The target is a methyltransferase domain-containing protein, or possibly one domain of it. Its binding site spans helices and loops, with hydrophobic patches set among charged side chains.

Target sequence: MASGTPERRQIRFDVLSQVGNMAGASVLDIGCGFGDFYQYLKDRDIRAKYTGYDINGDLIKICRNKFPEADFEVKDIQKDTIFEKFDFVFSSQTFNNKLQYDDNEKVIKDVLKKAYDICTDRGGVAVDMITSYVDFKEARLHYYKPEEIFSYCKTLTKRVVLRHDYPLFEFAVYMYKDFKGWGKNDTK

Starting minibinder, 65 residues: DDVLDKVRRKYPNYSEPELLLTDGDTDYYAFEYENPNAPPESSLADSYLFVVVTNGKVTGIYIIR

Co-folded model of the target and the binder:
Amino acid sequence: MASGTPERRQIRFDVLSQVGNMAGASVLDIGCGFGDFYQYLKDRDIRAKYTGYDINGDLIKICRNKFPEADFEVKDIQKDTIFEKFDFVFSSQTFNNKLQYDDNEKVIKDVLKKAYDICTDRGGVAVDMITSYVDFKEARLHYYKPEEIFSYCKTLTKRVVLRHDYPLFEFAVYMYKDFKGWGKNDTK
Amino acid sequence: DDVLDKVRRKYPNYSEPELLLTDGDTDYYAFEYENPNAPPESSLADSYLFVVVTNGKVTGIYIIR
Repeated sequence: MASGTPERRQIRFDVLSQVGNMAGASVLDIGCGFGDFYQYLKDRDIRAKYTGYDINGDLIKICRNKFPEADFEVKDIQKDTIFEKFDFVFSSQTFNNKLQYDDNEKVIKDVLKKAYDICTDRGGVAVDMITSYVDFKEARLHYYKPEEIFSYCKTLTKRVVLRHDYPLFEFAVYMYKDFKGWGKNDTK
Repeated sequence: DDVLDKVRRKYPNYSEPELLLTDGDTDYYAFEYENPNAPPESSLADSYLFVVVTNGKVTGIYIIR
């Protein structure tokens, strides 16, 4: 079905955007790369207050040159303290490279935890990554077990969606803050 | 001698480079993934090769998806 690079990105971003209604909301894009998700939002006339983070300062330079109207910052999401909250927090295909001196599973869990913590009650978190449910794997990439990522997300919130139903070899998770009154310790 | 030709030989499933930006002595290039025979589950499909060249030397190579 999806055979071209632009079509694959459209499908992926369509799935991510189904996390919720971003109109008038603040949006964080962790690992923004070349800003393709921002371009997607513009093309669909989704008017959000977009901020892009990437650890690669060269990519941020490219993004600032291409999209001077949006905010882009060099950030290490694992190390840096994030003081701002966002209605929606995204990360698309950012953590697929196999780490030589670090643990991909620990990194993705730290990122999911941080994304959840900086997300507001209005919004949600949507993160996608390559799935272990494939017949061919690249040696330099790390493939995630969707069921293990889902299980980890359930330690953060009761409200988790796993999408593994679209025509790409990947999956997405959505996380939302718990409904008020679901937990006995929902103290605010 | 082109340094970009060396990159293309090392990464043969990527396109000719597109110059994204020149900032001083540094040029920034993107190469799109171009393998029509890739298996459907290829995790490199829809990726870019991002290459940074300073003073004629590659100072960064990244696969971006």

All structures and binding effects here are computed, so experiments might show something different. Each mutant is made from, and compared with, the working design, meaning the best binder so far. Replacements are always in the binder.

Q: Binder L21 lies against target K61 and I62, I64 against target F34, and R65 bonds with target Q93 and E170. Do L21W, I64W and R65Q weaken or strengthen binding?

A: They weaken predicted binding greatly. No reliable pose emerges, so contacts cannot explain it, though two tryptophans may be too bulky.

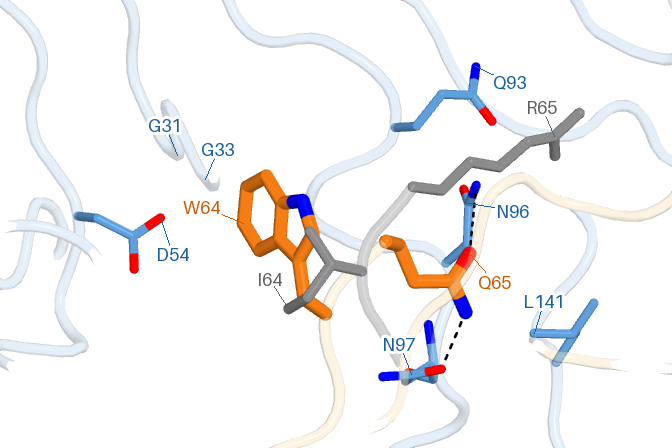
R65Q and I64W near target Q93, N96 and N97, with old side chains gray, new ones orange and target residues blue. Here and below, any dashes link polar atoms that lie close in one sampled model; the description keeps to bonds found in a majority of the models.

Q: Binder loop residue E41 rests on target V134, F136 and F169, while Y62 grazes target N56 and D58. Is E41K with Y62F harmful or helpful?

A: Very harmful, the prediction suggests. K41 only brushes target F169, and neighbouring P39 and L44 lose contacts, so lysine may unseat the loop.

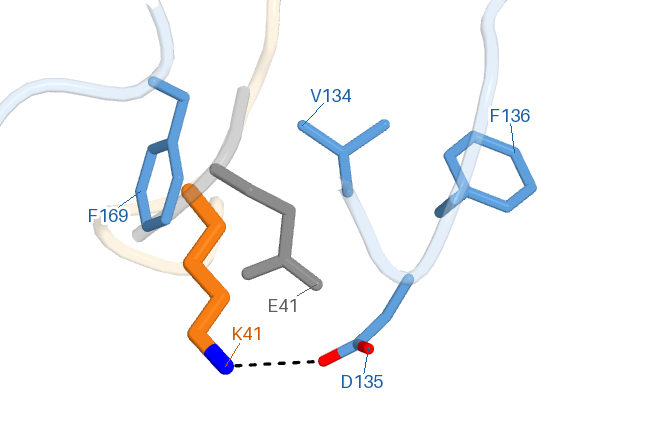
E41K near target V134, D135, F136 and F169.

Q: Binder A45 touches target R8, Y48 meets target R9 and F34, and I63 skims target N97 and R140. Would A45Q, Y48F and I63L help or hurt the interaction?

A: Neither, really, as modelled. F48 keeps target F34 but loses tyrosine's hydrogen bond to target R9, which may be dispensable.

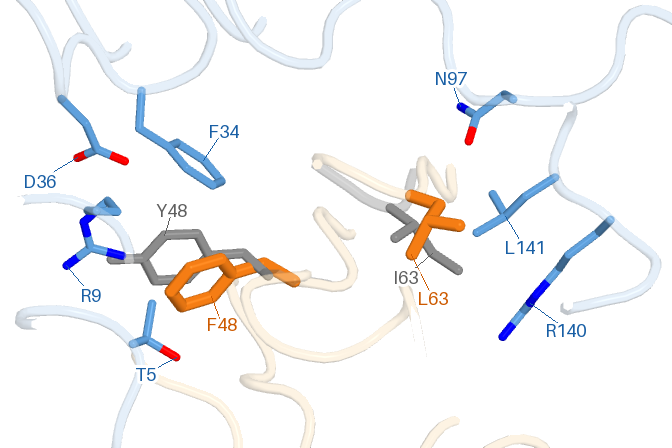
Y48F and I63L near target R9, F34 and N97.

Q: Binder L21 covers target K61 and I62, and D46 forms a salt bridge with target R12. With L21S and D46N, would you call the binder stronger or weaker?

A: Much weaker, by prediction. S21 hardly reaches the target, and N46 bonds to the backbone of target G4 but lacks the salt bridge. Lost packing and lost charge could both matter.

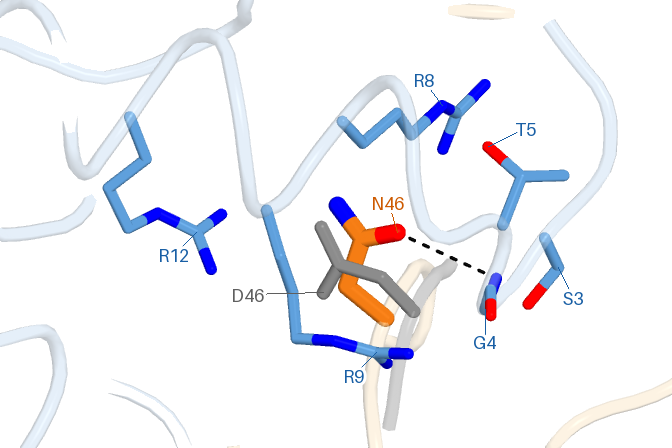
D46N near target G4, R8 and R12.

Q: Binder D23 pairs with target K61, Y28 hydrogen-bonds to target D58, and A30 grazes target F34. Do D23N, Y28R and A30I weaken or strengthen binding?

A: They weaken it sharply in the model, leaving no dependable pose. Removing an acid and adding a positive charge near target K61 is one possible cause.

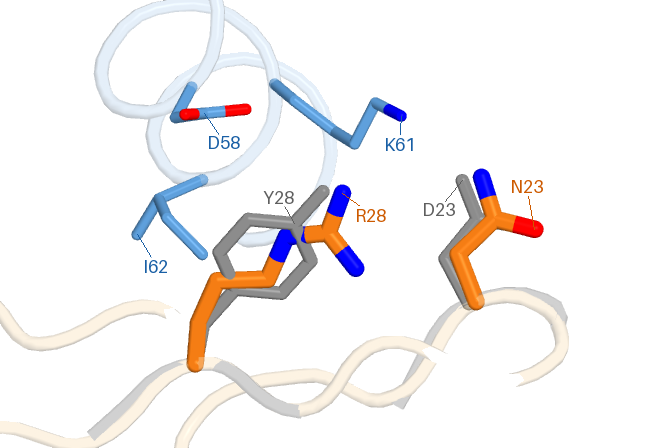
Y28R and D23N, laid onto the earlier pose, near target D58, K61 and I62.

Q: Binder Y33 brushes target T5, P40 rests on target F169, and A45 on target R8. Are Y33A, P40M and A45E harmful or helpful?

A: Harmful, according to the prediction. E45 still touches target R8, but P39 and E41 lose some packing. Proline may have been holding the loop in shape.

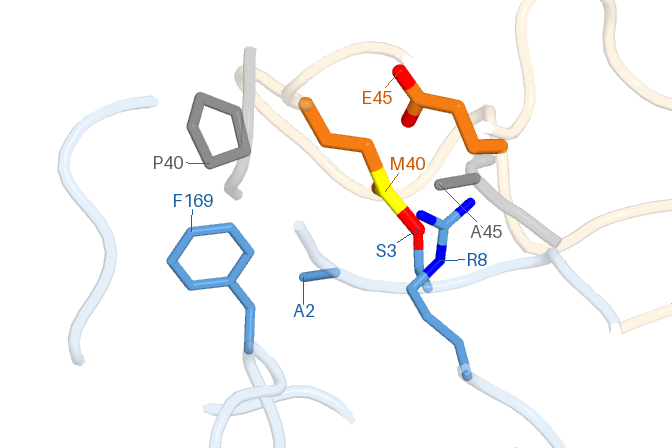
P40M and A45E near target R8 and F169.

Q: Binder E41 lies on target V134, F136 and F169, while S43 and Y48 hydrogen-bond to target Y143 and R9 respectively. Would E41D, S43A and Y48R help or hurt?

A: Help, as computed, and all three enter the working design. The shorter D41 keeps its packing and hydrogen-bonds to the backbone of target D135 and F136. A43 nestles against target I130 and Y143, and R48 forms a salt bridge with target D36. Any of these could contribute.

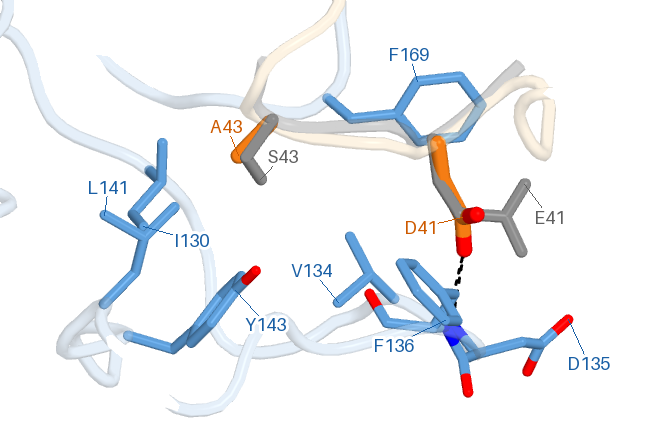
E41D and S43A near target I130, D135, F136 and Y143.

Q: Binder Y33 now has no lasting contact, and A45 makes a backbone hydrogen bond with target T5. With Y33L and A45T, is the binder stronger or weaker?

A: Far weaker, by prediction. T45 keeps that bond and adds one to target R8, while L33 stays clear and Y62 slips off target N56. These contacts do not explain so large a drop.

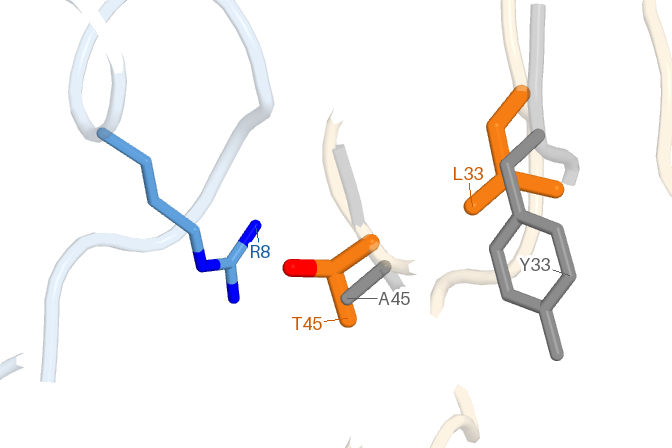
A45T and Y33L with target R8.

Q: Binder R48 and R65 form salt bridges with target D36 and E170 respectively. Do R48I and R65N weaken or strengthen binding?

A: Neither; predicted binding is steady. I48 touches target M1, S3 and F34, and N65 hydrogen-bonds to target N97, so the bridges seem replaceable. Neither replacement is kept.

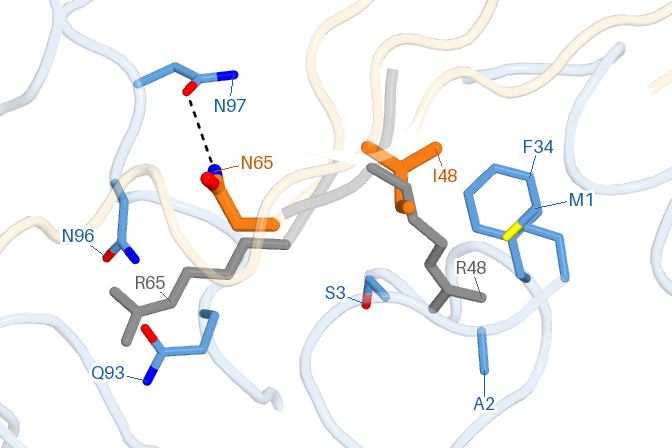
R65N and R48I near target M1, F34, Q93 and N97.

Q: Binder L20 sits on target F34 and I62, Y33 has no stable partner, and R48 pairs with target D36. Are L20W, Y33F and R48N harmful or helpful?

A: Very harmful, in the model. W20 keeps the same partners, N48 loses the salt bridge, and the loop around D41 sheds contacts. Since that bridge seems replaceable, tryptophan's bulk may be shifting the binder.

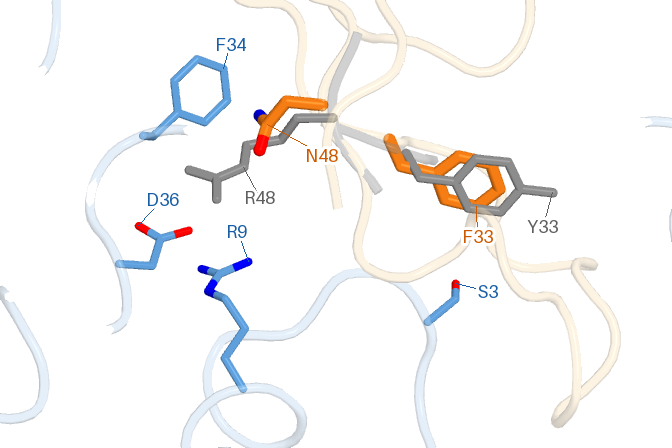
R48N and Y33F with target R9, F34 and D36.

Q: Binder L21 and F50 press on the helix carrying target I62, and D41 grips the loop around target F136. Would L21D, D41M and F50E help or hurt?

A: Hurt badly, as predicted, with no trustworthy pose. Acids are probably costly to bury against that helix, and methionine cannot make aspartate's hydrogen bonds.

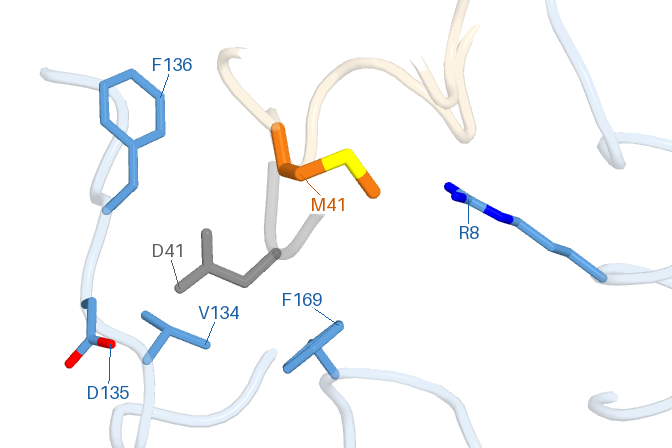
D41M, laid onto the earlier pose, near target V134, D135 and F136.

Q: Binder A45 has its backbone bond with target T5, and R65 bonds with target Q93 and E170 but lies near positive target R12. With A45R and R65L, would you call the result stronger or weaker?

A: Stronger, by prediction, and both join the working design. R45 keeps the backbone bond despite nearby target R8, L65 settles on target N96, and D46 gains a salt bridge with target R8. Relief of repulsion at position 65 may help, though neither replacement is tested alone.

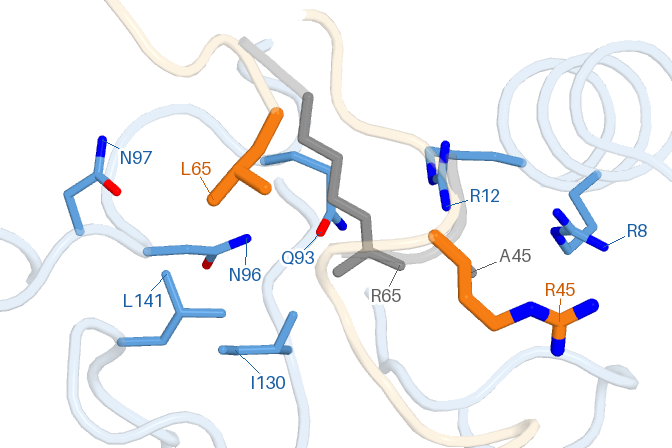
R65L and A45R near target R8, R12 and N96.

Q: Binder R9 has no lasting contact, S42 hydrogen-bonds to target E138, and F50 covers target F34, D58, L59 and I62. Do R9K, S42N and F50L weaken or strengthen binding?

A: Neither; modelled binding holds, and the working design stays. N42 keeps the hydrogen bond, and L50 gives up only target D58, suggesting that the hydrophobic partners matter most.

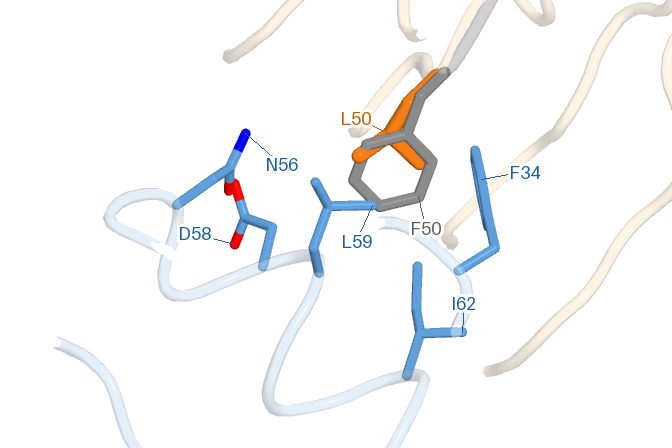
F50L near target F34, D58, L59 and I62.

Q: Binder L21 lies along target K61, I62 and N65, and R45 has a backbone bond with target T5. Is L21D with R45A harmful or helpful?

A: Very harmful, as computed. Both new residues make only glancing contact, and D46 loses its backbone bond with target R9. Alanine served at position 45 earlier, so suspicion falls mainly on losing leucine's hydrophobic packing.

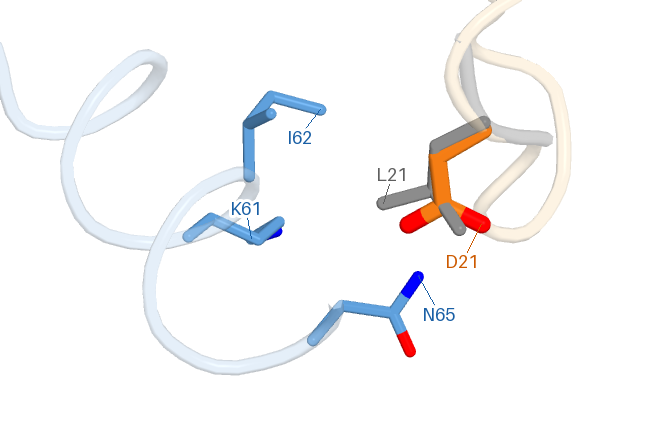
L21D near target K61, I62 and N65.

Q: Binder R48 pairs with target D36, and F50 covers the patch around target L59. Would R48Y and F50L help or hurt?

A: Hurt, the model suggests. Y48 trades the salt bridge for a hydrogen bond to target R9, and A30 leaves target F34. F50L was tolerated before, making tyrosine the likelier cause.

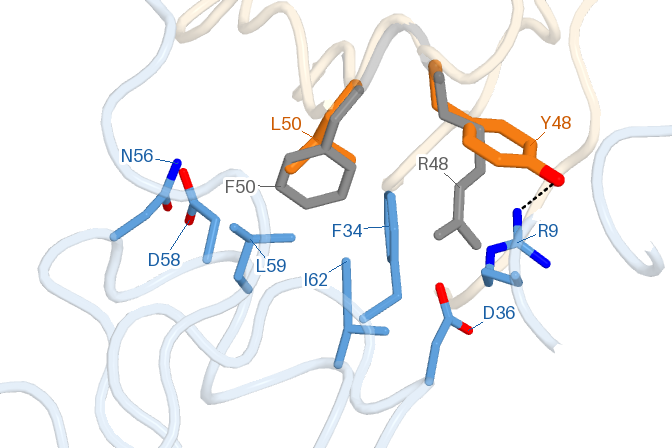
F50L and R48Y near target R9, F34, D36 and L59.

Q: Binder S42 meets target F136 and E138, and F50 meets target F34, D58, L59 and I62. With just S42N and F50L, is the binder stronger or weaker?

A: Neither; predicted binding is comparable, and the pair is not kept. N42 retains both partners, and leucine again seems large enough to span the hydrophobic patch.

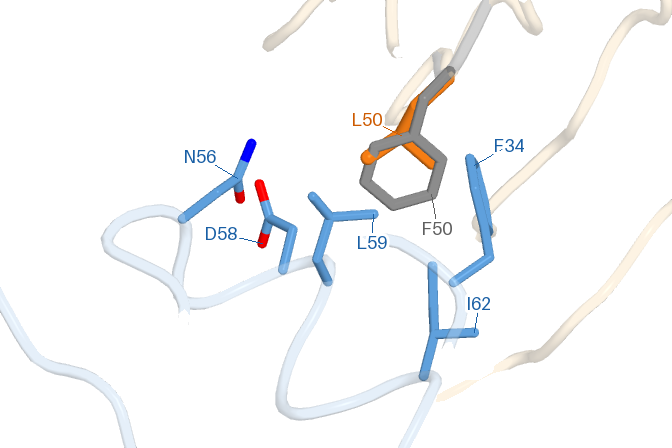
F50L near target F34, L59 and I62.

Q: Binder L20 and F50 both lean on target F34 and I62. Do L20I and F50Y weaken or strengthen binding?

A: They weaken it greatly, by prediction. Both positions keep their partners, yet Y28, A30 and D46 lose contacts. Isoleucine's branching or a buried tyrosine hydroxyl may disturb a close fit.

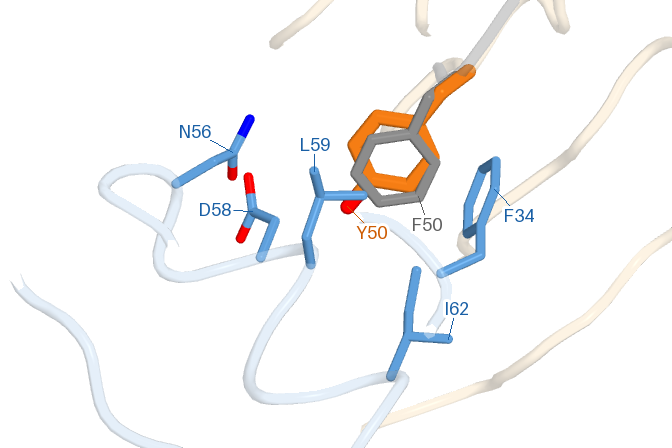
F50Y near target F34, D58, L59 and I62.

Q: Binder P40 now just skims target F169, and R48 meets target F34 and D36. Is P40F with R48Q harmful or helpful?

A: Neither, apparently, in the model. F40 rests on target F169, and Q48 keeps target F34 without the salt bridge. Either the bridge matters little or the new packing offsets its loss. The working design is unchanged.

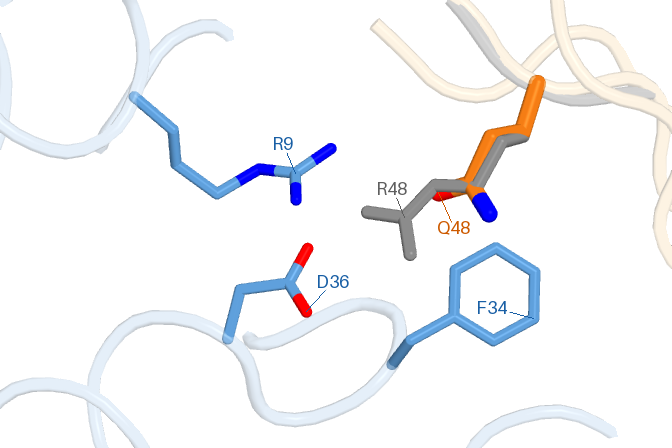
R48Q near target R9, F34 and D36.

The best design overall carries E41D, S43A, A45R, Y48R and R65L. It is predicted to bind far better than the starting design, with a confidently modelled interface.

Final sequence: DDVLDKVRRKYPNYSEPELLLTDGDTDYYAFEYENPNAPPDSALRDSRLFVVVTNGKVTGIYIIL

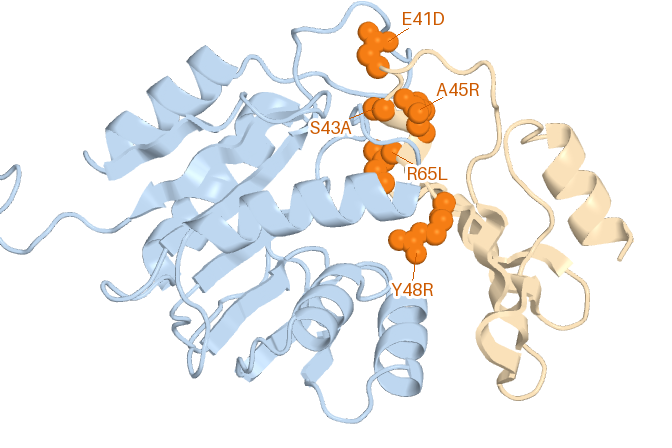
The final complex, with the target pale blue, the binder pale orange and side chains that differ from the start as orange spheres.

Q: What does this target want from a binder?

A: The predictions favor a close hydrophobic fit around target F34, L59 and I62, with leucines at binder positions 20 and 21 and phenylalanine or leucine at 50. Beside these, binder D23 and Y28 meet target K61. In the binder's loop, they favor D41 against the backbone of target D135 and F136, a small A43 by target I130, and an acidic D46 pairing with target R8 and R12. Binder position 48 touches target F34 and appears to accept arginine, isoleucine or glutamine more readily than tyrosine, while leucine at 65 is favored together with arginine at 45.

The predictions disfavor mutants with serine or aspartate at binder position 21, tryptophan at 20, 21 or 64, a polar group at 50, or no acid at 41 or 46. Because every mutant combines replacements, these preferences for single positions remain inferences.